A largely greasy protein surface poses a problem of fit: a binder has to cover its nonpolar side chains without crowding them or stranding polar groups away from water. The site here, on an archaeal Rossmann fold nucleotide-binding protein, mixed such side chains with serines and a few charges. All structures and binding effects below came from calculation, not experiment.

Target sequence: MVKKRQILVIGHNTNGCTPEHEKIAYDVGMEIAKSNSVLICGGLGGVMTAAAHGASDGGGLTIGIIPQNDPSMANEFCDIVIPTGMGLARDFLNALSADGVIIIGGGSGTLSETAAAYMYKKPMVAIRNLGGPVVPFIDGFIDQRENVKIIGVDTAQEAVKKILELITA

Starting minibinder: GKFNEFLDPNDSDNILFVKFTLAAVEYLQSDDKDDKKELRKFMEKVLERIDPEDSPEQAERAREFLAQ

Modelled complex:
């Protein structure tokens, strides 16, 4: 009996999400599925949709943990939808649910999930050169606690390989 | 508690929001009433510094947490 790893993918919602973000997110989702891991996402648009799409095409299980109390608000690629009704506070639940986190660009919601994952001491990997407020923390620590280093990588394949290494270490 | 970080006058809204979120997680993890009170006061100070016109989503997230 082997428990499947749960990998959270975070990044831009629809606003701020470029085709480059979408392509990388899709490829990360596909690689997560190929690794026999479960994809967790915020269940909404942008990076969340693209990652869930890639994982679905790869035959993987996808979980959308959404801030609304209405499960129909999730994107179409989430196999399991958890409507929390917690609004923006659902970011803490996402971070707690993860064995590891992959960061693909992002805005304020991504900052919240990153900071929470850091406090919960979750392994984290970020794709370099996608912009956004996480950039100053890549290859470093969010603060003096030095809970976890955010490891920078360049490709979807590197991201999934690295996060799985960090989870098993 | 261990929370003794002060706000730097030059902190950007992104850095302020990170400090808010770190304090929020510590608040949720704590069983100490005095630590929770101190953390809440810190979070209120951070929210006062975040410019709601420049950073509306960050201000909204902070307000929602503190309203609980």
């Amino acid at each position: 009996m082997v428990k499947k790893r749960q990998i959270l993918v975070i990044g831009h919602n629809t606003n701020g999400c470029t085709p480059e973000h979408e392509k990388i997110a899709y490829d990360v989702g596909m690689e997560i599925a190929k690794s026999n891991s479960v994809l967790i996402c915020g269940g909404l648009g942008g990076v969340m949709t693209a990652a869930a799409h890639g994982a679905s095409d790869g035959g993987g299980l996808t979980i959308g943990i959404i801030p609304q109390n209405d499960p129909s608000m999730a994107n179409e690629f989430c196999d399991i939808v958890i409507p929390t009704g917690m609004g923006l506070a659902r970011d803490f639940l996402n971070a707690l649910s993860a064995d590891g986190v992959i960061i693909i660009g992002g805005g304020s919601g991504t900052l919240s999930e990153t900071a929470a994952a850091y406090m919960y001491k979750k392994p984290m990997v970020a794709i370099r050169n996608l912009g956004g407020p996480v950039v100053p923390f890549i290859d470093g620590f969010i603060d003096q606690r030095e809970n976890v280093k955010i490891i920078g990588v360049d490709t979807a394949q590197e991201a999934v390989k690295k996060i799985l290494e960090l989870i098993t270490a | 508690g261990k929370f003794n970080e002060f706000l730097d006058p030059n902190d950007s809204d992104n850095i302020l929001f990170v400090k808010f979120t770190l304090a929020a997680v510590e608040y949720l993890q704590s069983d100490d009433k005095d630590d929770k009170k101190e953390l809440r006061k810190f979070m209120e100070k951070v929210l006062e510094r975040i410019d709601p016109e420049d950073s509306p989503e960050q201000a909204e997230r902070a307000r929602e947490f503190l309203a609980q």

The binder's first helix lay across target residues including F92, L111, A115, M119 and F137, while its third helix met target L88 and S108. Every mutation was made in the binder, and each mutant was built on the running best and compared with it.

## Mutant 1: R61→D

R61, in the third helix, rested on target L88 and formed a salt bridge with target D91. Reversing its charge was predicted to boost binding, and the mutant became the running best. D61 only grazed L88, while binder F20 gained contact with that leucine and binder F65 left target F92. Removing the long arginine may have let the helices settle differently, though the contacts did not show why this outweighed a salt bridge.

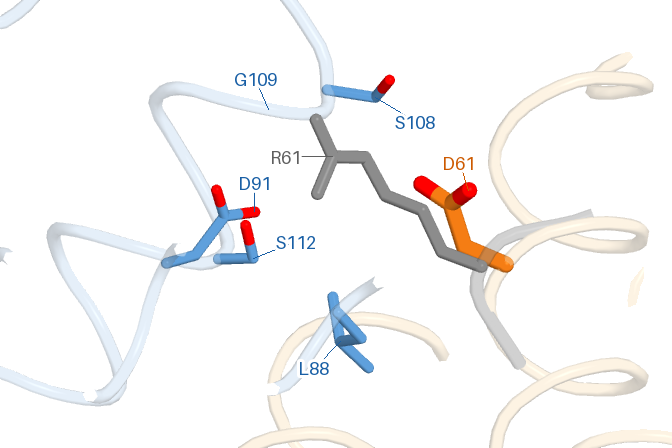
R61→D near target L88, D91 and S108, with the old side chain in gray, the new one in orange and target residues in blue. These views use one predicted model apiece and draw its polar contacts as dashes; some don't hold up in repeat predictions, and the text doesn't count them.

## Mutant 2: A24→I + V25→W

Both first-helix residues touched target F92, and V25 also reached A116, M119 and Y120. The bulkier pair ranked lower and was dropped. I24 added target L88, but W25 lost A116, and binder V18, L22 and E26 gave up contacts too. The extra volume may have kept the helix from lying close.

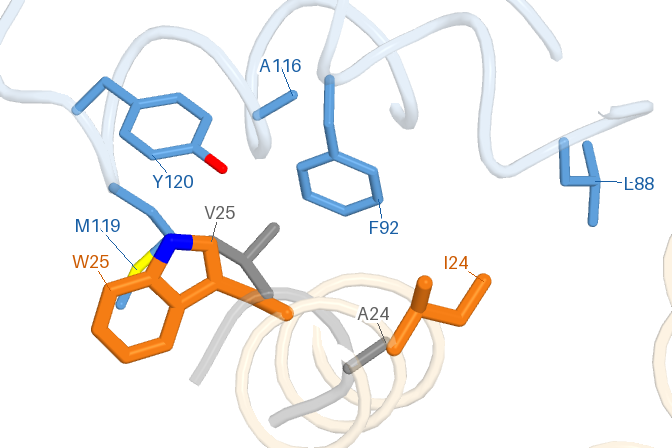
A24→I + V25→W with target L88, F92, A116, M119 and Y120.

## Mutant 3: I15→M + L22→M

In the first helix, I15 lay against target F137, and L22 against A115, M119, I142 and D143. Predicted affinity was higher, so both methionines were kept. M15 stayed on F137, while M22 traded A115 and D143 for Y118. Binder E26 left its salt bridge with target R145 and leaned on M119. Flexible, unbranched side chains may have suited this uneven nonpolar patch, although neither mutation was tried alone.

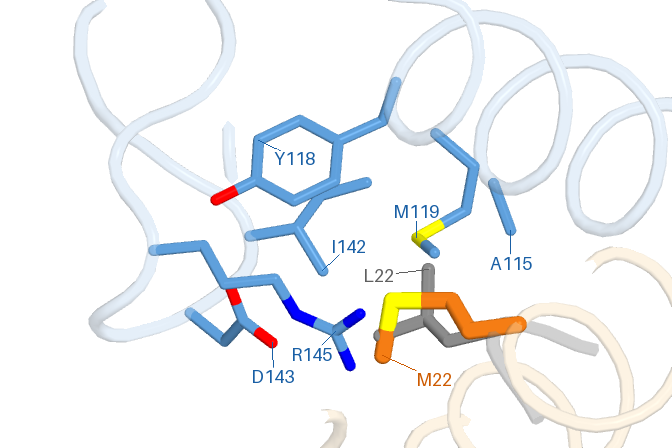
L22→M among target A115, Y118, M119, I142 and D143.

## Mutant 4: F17→D + A24→H

F17 covered target S108 and S112, and A24 faced F92. This mutant was expected to be a much weaker binder and was discarded. H24 still touched F92, but D17 hardly reached the serines, and binder F20 and T21 lost contacts. Replacing a broad ring with a short carboxylate probably left surface uncovered and put a charge where it was poorly hydrated; the histidine may have contributed too.

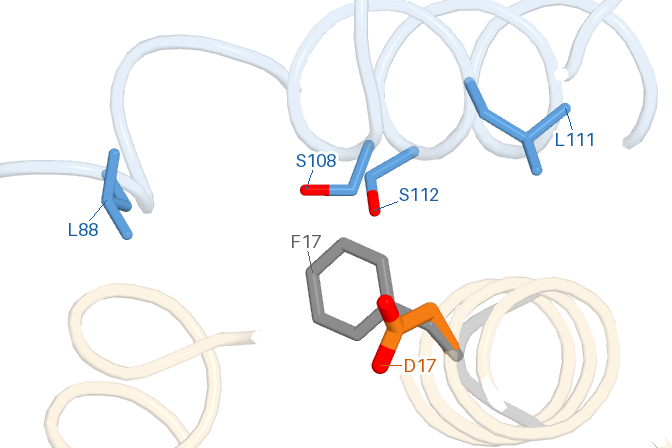
F17→D beside target S108, L111 and S112.

## Mutant 5: K2→S + F20→I

K2, in the N-terminal loop, brushed target R145, while F20 in the first helix pressed on L88. The pair underperformed badly in silico and was not kept. Neither new residue held a steady target contact, and binder T21 lost F92. Although binder D61 and E64 picked up L88, they may have been poor substitutes for an aromatic ring that isoleucine was too short to replace.

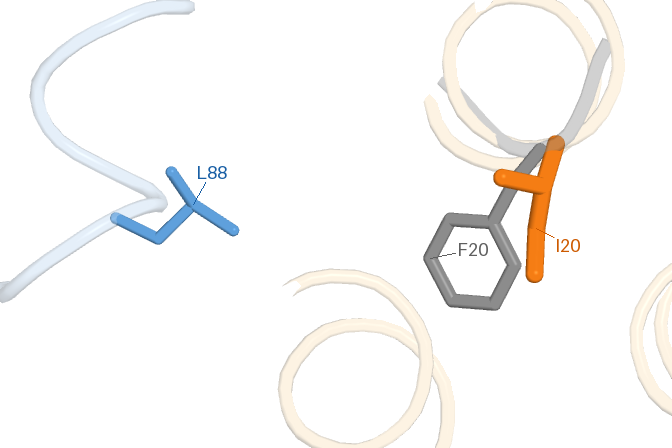
F20→I next to target L88.

## Mutant 6: Q58→A

Q58, in the third helix, lay against target S108. Shortening it was predicted to diminish binding, and the running best stood. A58 had no lasting contact, and binder E57 lost its hydrogen bond to S108. Glutamine may have steadied this edge in this particular design, but contacts gained by binder T21 and M22 left the explanation uncertain.

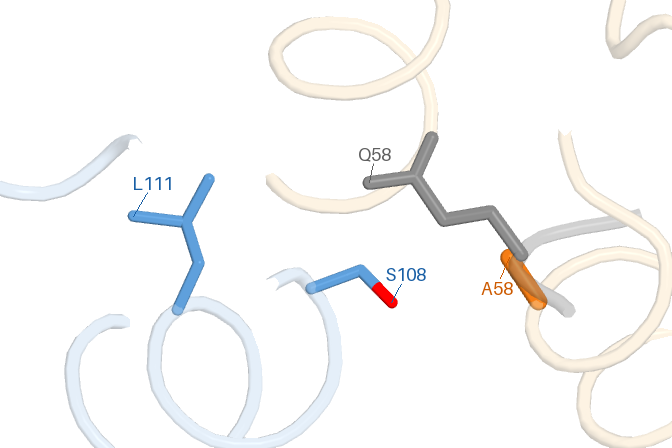
Q58→A near target S108 and L111.

## Mutant 7: K2→Y + F20→L + A24→Q + V25→T

K2 skimmed target R145, F20 touched L88, A24 met F92, and V25 sat among F92, A116, M119 and Y120. The mutant ranked far lower and was set aside. Y2 and L20 made no steady contacts, whereas Q24 and T25 kept their predecessors' partners. Plausible costs included polar groups against a nonpolar patch and, again, the missing ring at position 20, but the causes could not be separated.

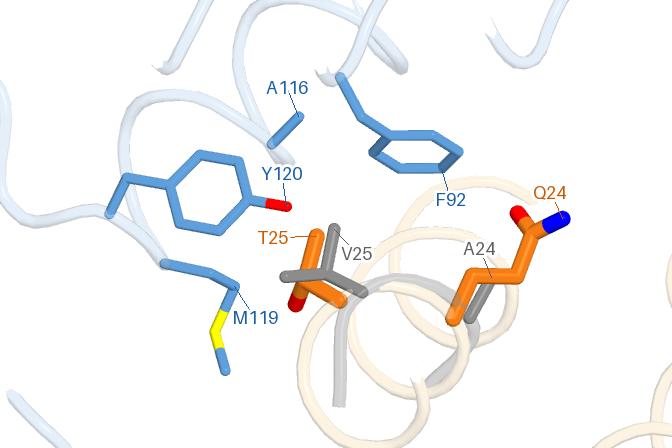
A24→Q + V25→T facing target F92, A116, M119 and Y120.

## Mutant 8: N4→M + F65→W

The loop residue N4 lightly touched target R145, and F65 in the third helix rested on L88. Predicted affinity was much lower, and neither mutation was retained. M4 had no steady partner, W65 lay on F92 instead of L88, and binder F20 also lost L88. The larger ring may have disrupted the packing around that leucine.

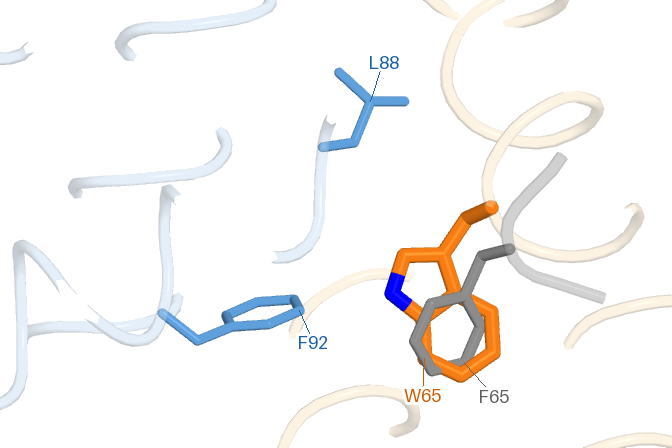
F65→W with target L88 and F92.

## Mutant 9: N14→L

N14, early in the first helix, touched target L111. Leucine here was predicted to diminish binding sharply, so asparagine stayed. L14 contacted S108 instead of L111, and binder F17 lost S108. It may have intruded on its neighbor's space: a nonpolar target residue nearby did not guarantee that a greasier side chain would fit.

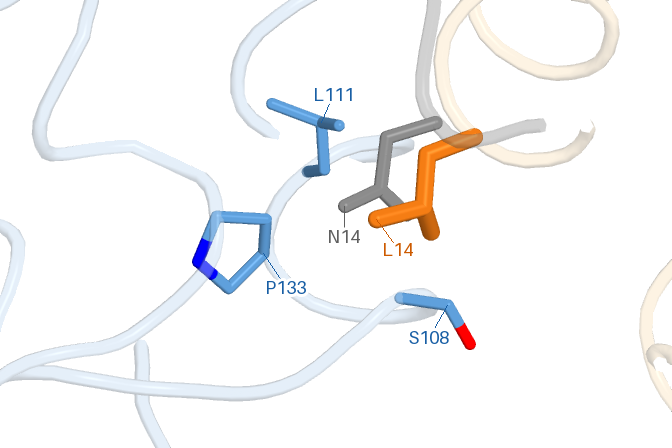
N14→L near target S108, L111 and P133.

## Mutant 10: G1→S + T21→V

G1, at the N-terminus, had no regular partner, while T21 sat mid-interface on target F92, S112 and A115. The mutant outperformed the running best in silico and replaced it. S1 remained free, V21 added A116, and binder E26 regained its salt bridge with target R145. Valine resembles threonine with a methyl in place of the hydroxyl, which probably suited this mostly nonpolar spot, though its effect was not isolated.

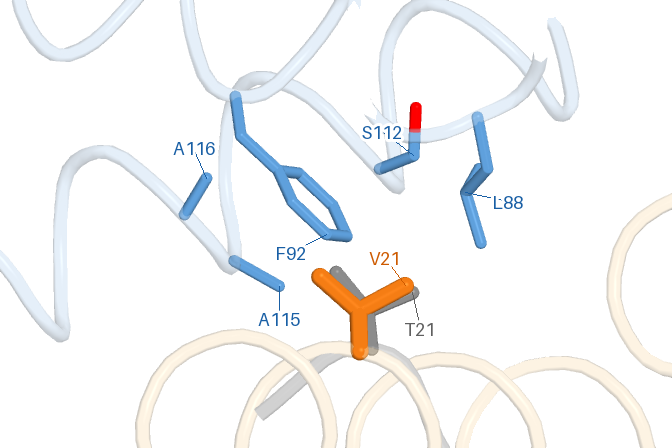
T21→V against target F92, S112, A115 and A116.

## Mutant 11: V18→I + A24→E

In the first helix, V18 contacted target L111 and A24 contacted F92. A much weaker binder was expected from this pair, which was rejected. I18 additionally reached F137 and E24 stayed on F92, but binder F20 lost L88. A carboxylate against an aromatic ring was a plausible liability, although crowding by isoleucine could not be excluded.

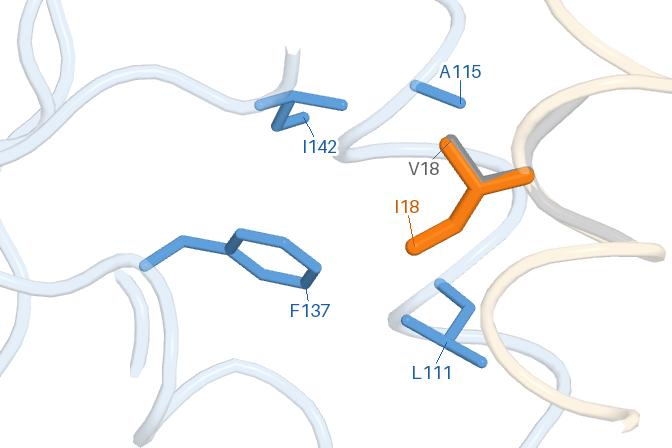
V18→I with target L111, A115, F137 and I142.

## Mutant 12: N4→Y

In the running best, loop residue N4 had no steady target contact. Tyrosine left predicted affinity about the same and was not adopted. Y4 merely grazed target R145, while binder F3 gained Q144 and F65 gained L88. The ring probably stayed too exposed to add much.

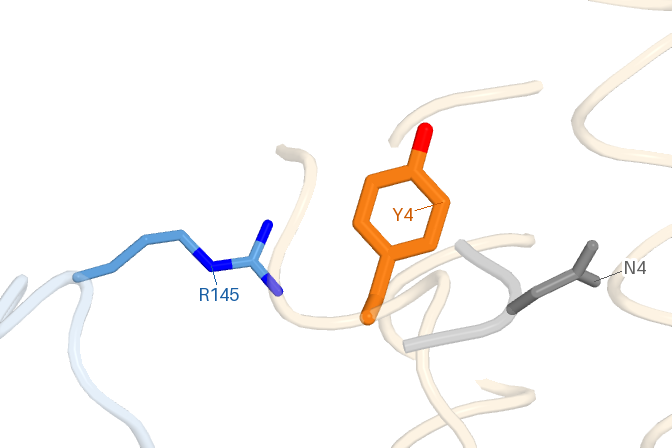
N4→Y near target R145, with the old binder laid onto the new pose.

## Mutant 13: F6→N + E57→A

F6 in the loop had no persistent partner, whereas E57 in the third helix hydrogen-bonded to target S108. The mutant ranked about level, leaving the running best in place. N6 stayed clear of the target and A57 scarcely touched S108. The hydrogen bond seemed dispensable, perhaps because water could serve the serine equally well, so its loss alone was unlikely to explain mutant 6.

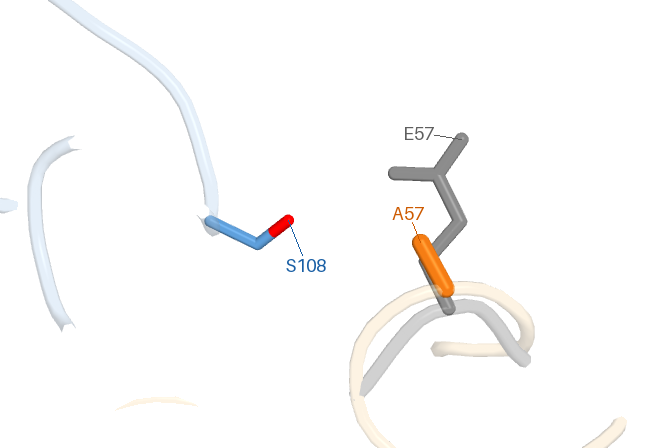
E57→A beside target S108.

## Mutant 14: F6→Y + V21→I

F6 made no steady contact, and V21 touched target F92, S112, A115 and A116. Predicted binding hardly changed, and the mutations were not carried forward. Y6 brushed target Q144, and I21 extended to L88 as binder F20 lost it. Position 21 apparently had room for isoleucine, but one contact may simply have replaced another.

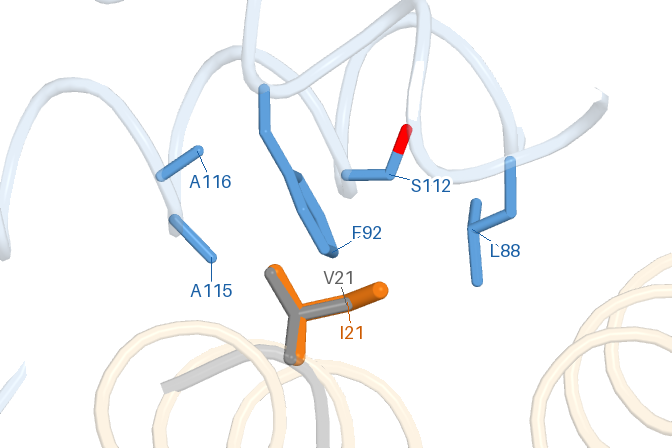
V21→I among target L88, F92, S112, A115 and A116.

## Mutant 15: E5→L + D13→N + V46→A + Q58→A

E5 in the loop, D13 in the first helix and V46 in the second had no steady target contacts, while Q58 lay on S108. Together these mutations ranked higher and gave a new running best. L5 grazed target R145, A58 grazed S108, and N13 and A46 remained off the target. Binder F3 and N4 formed backbone hydrogen bonds with R145, E26 lost its salt bridge there, and F17 returned to S108. A repositioned loop may have helped. Since Q58→A alone had ranked lower, its cost was either outweighed or dependent on context.

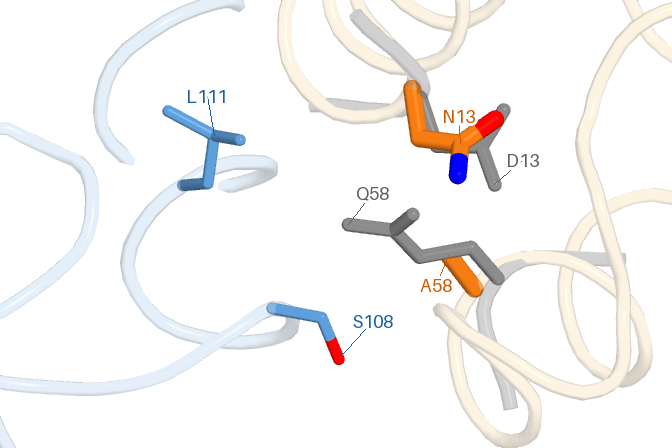
D13→N + Q58→A with target S108 and L111.

## Mutant 16: V25→A + L28→K

In the first helix, V25 touched target F92, A116 and Y120, and L28 also lay on F92. The mutant underperformed in silico and was not kept. Both new residues still met F92, but A25 exchanged A116 and Y120 for M119, and binder V18 and F20 lost contacts. A smaller side chain and an added charge probably covered this patch less well.

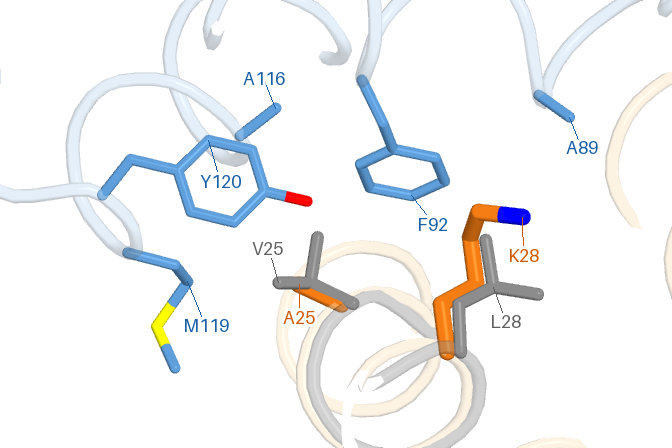
V25→A + L28→K near target F92, A116, M119 and Y120.

## What the target wanted

The best design was mutant 15, which ranked far higher than the start and had a confidently predicted interface. It carried G1→S + E5→L + D13→N + I15→M + T21→V + L22→M + V46→A + Q58→A + R61→D.

Final minibinder: SKFNLFLDPNDSNNMLFVKFVMAAVEYLQSDDKDDKKELRKFMEKALERIDPEDSPEAAEDAREFLAQ

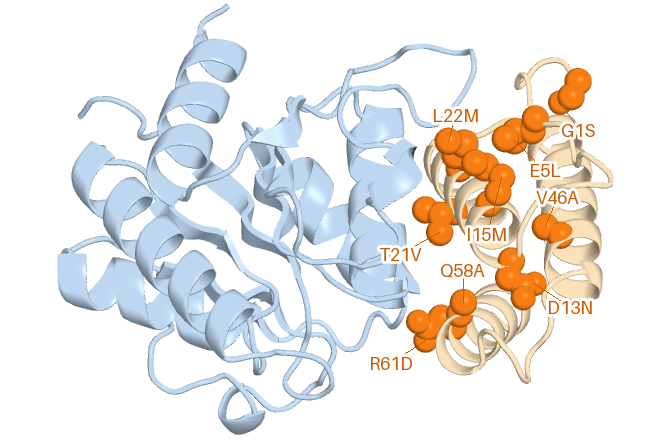
The final complex, with the target in pale blue, the binder in pale orange and side chains that differ from the start as orange spheres.

The predictions favored a closely fitted, mostly nonpolar face on the binder's first helix. This meant phenylalanine at 17 over target S108 and S112 and at 20 on L88, valine at 18 on L111, and methionines at 15 and 22 toward F137 and the Y118, M119 and I142 patch. Around target F92, they favored valine or isoleucine at 21, alanine at 24, valine at 25 and leucine at 28. Most of these preferences came from combined mutations and remained inferences.

At the edges, the predictions preferred asparagine to leucine at binder position 14 and aspartate to arginine at 61, and supported keeping F65 beside target L88. The loop backbone offered partners for target R145, while individual salt bridges and the E57 hydrogen bond appeared expendable. Designs predicted to bind more weakly tended to enlarge position 24, resize 25, remove the rings at 17 or 20, or place polar or charged groups against target F92.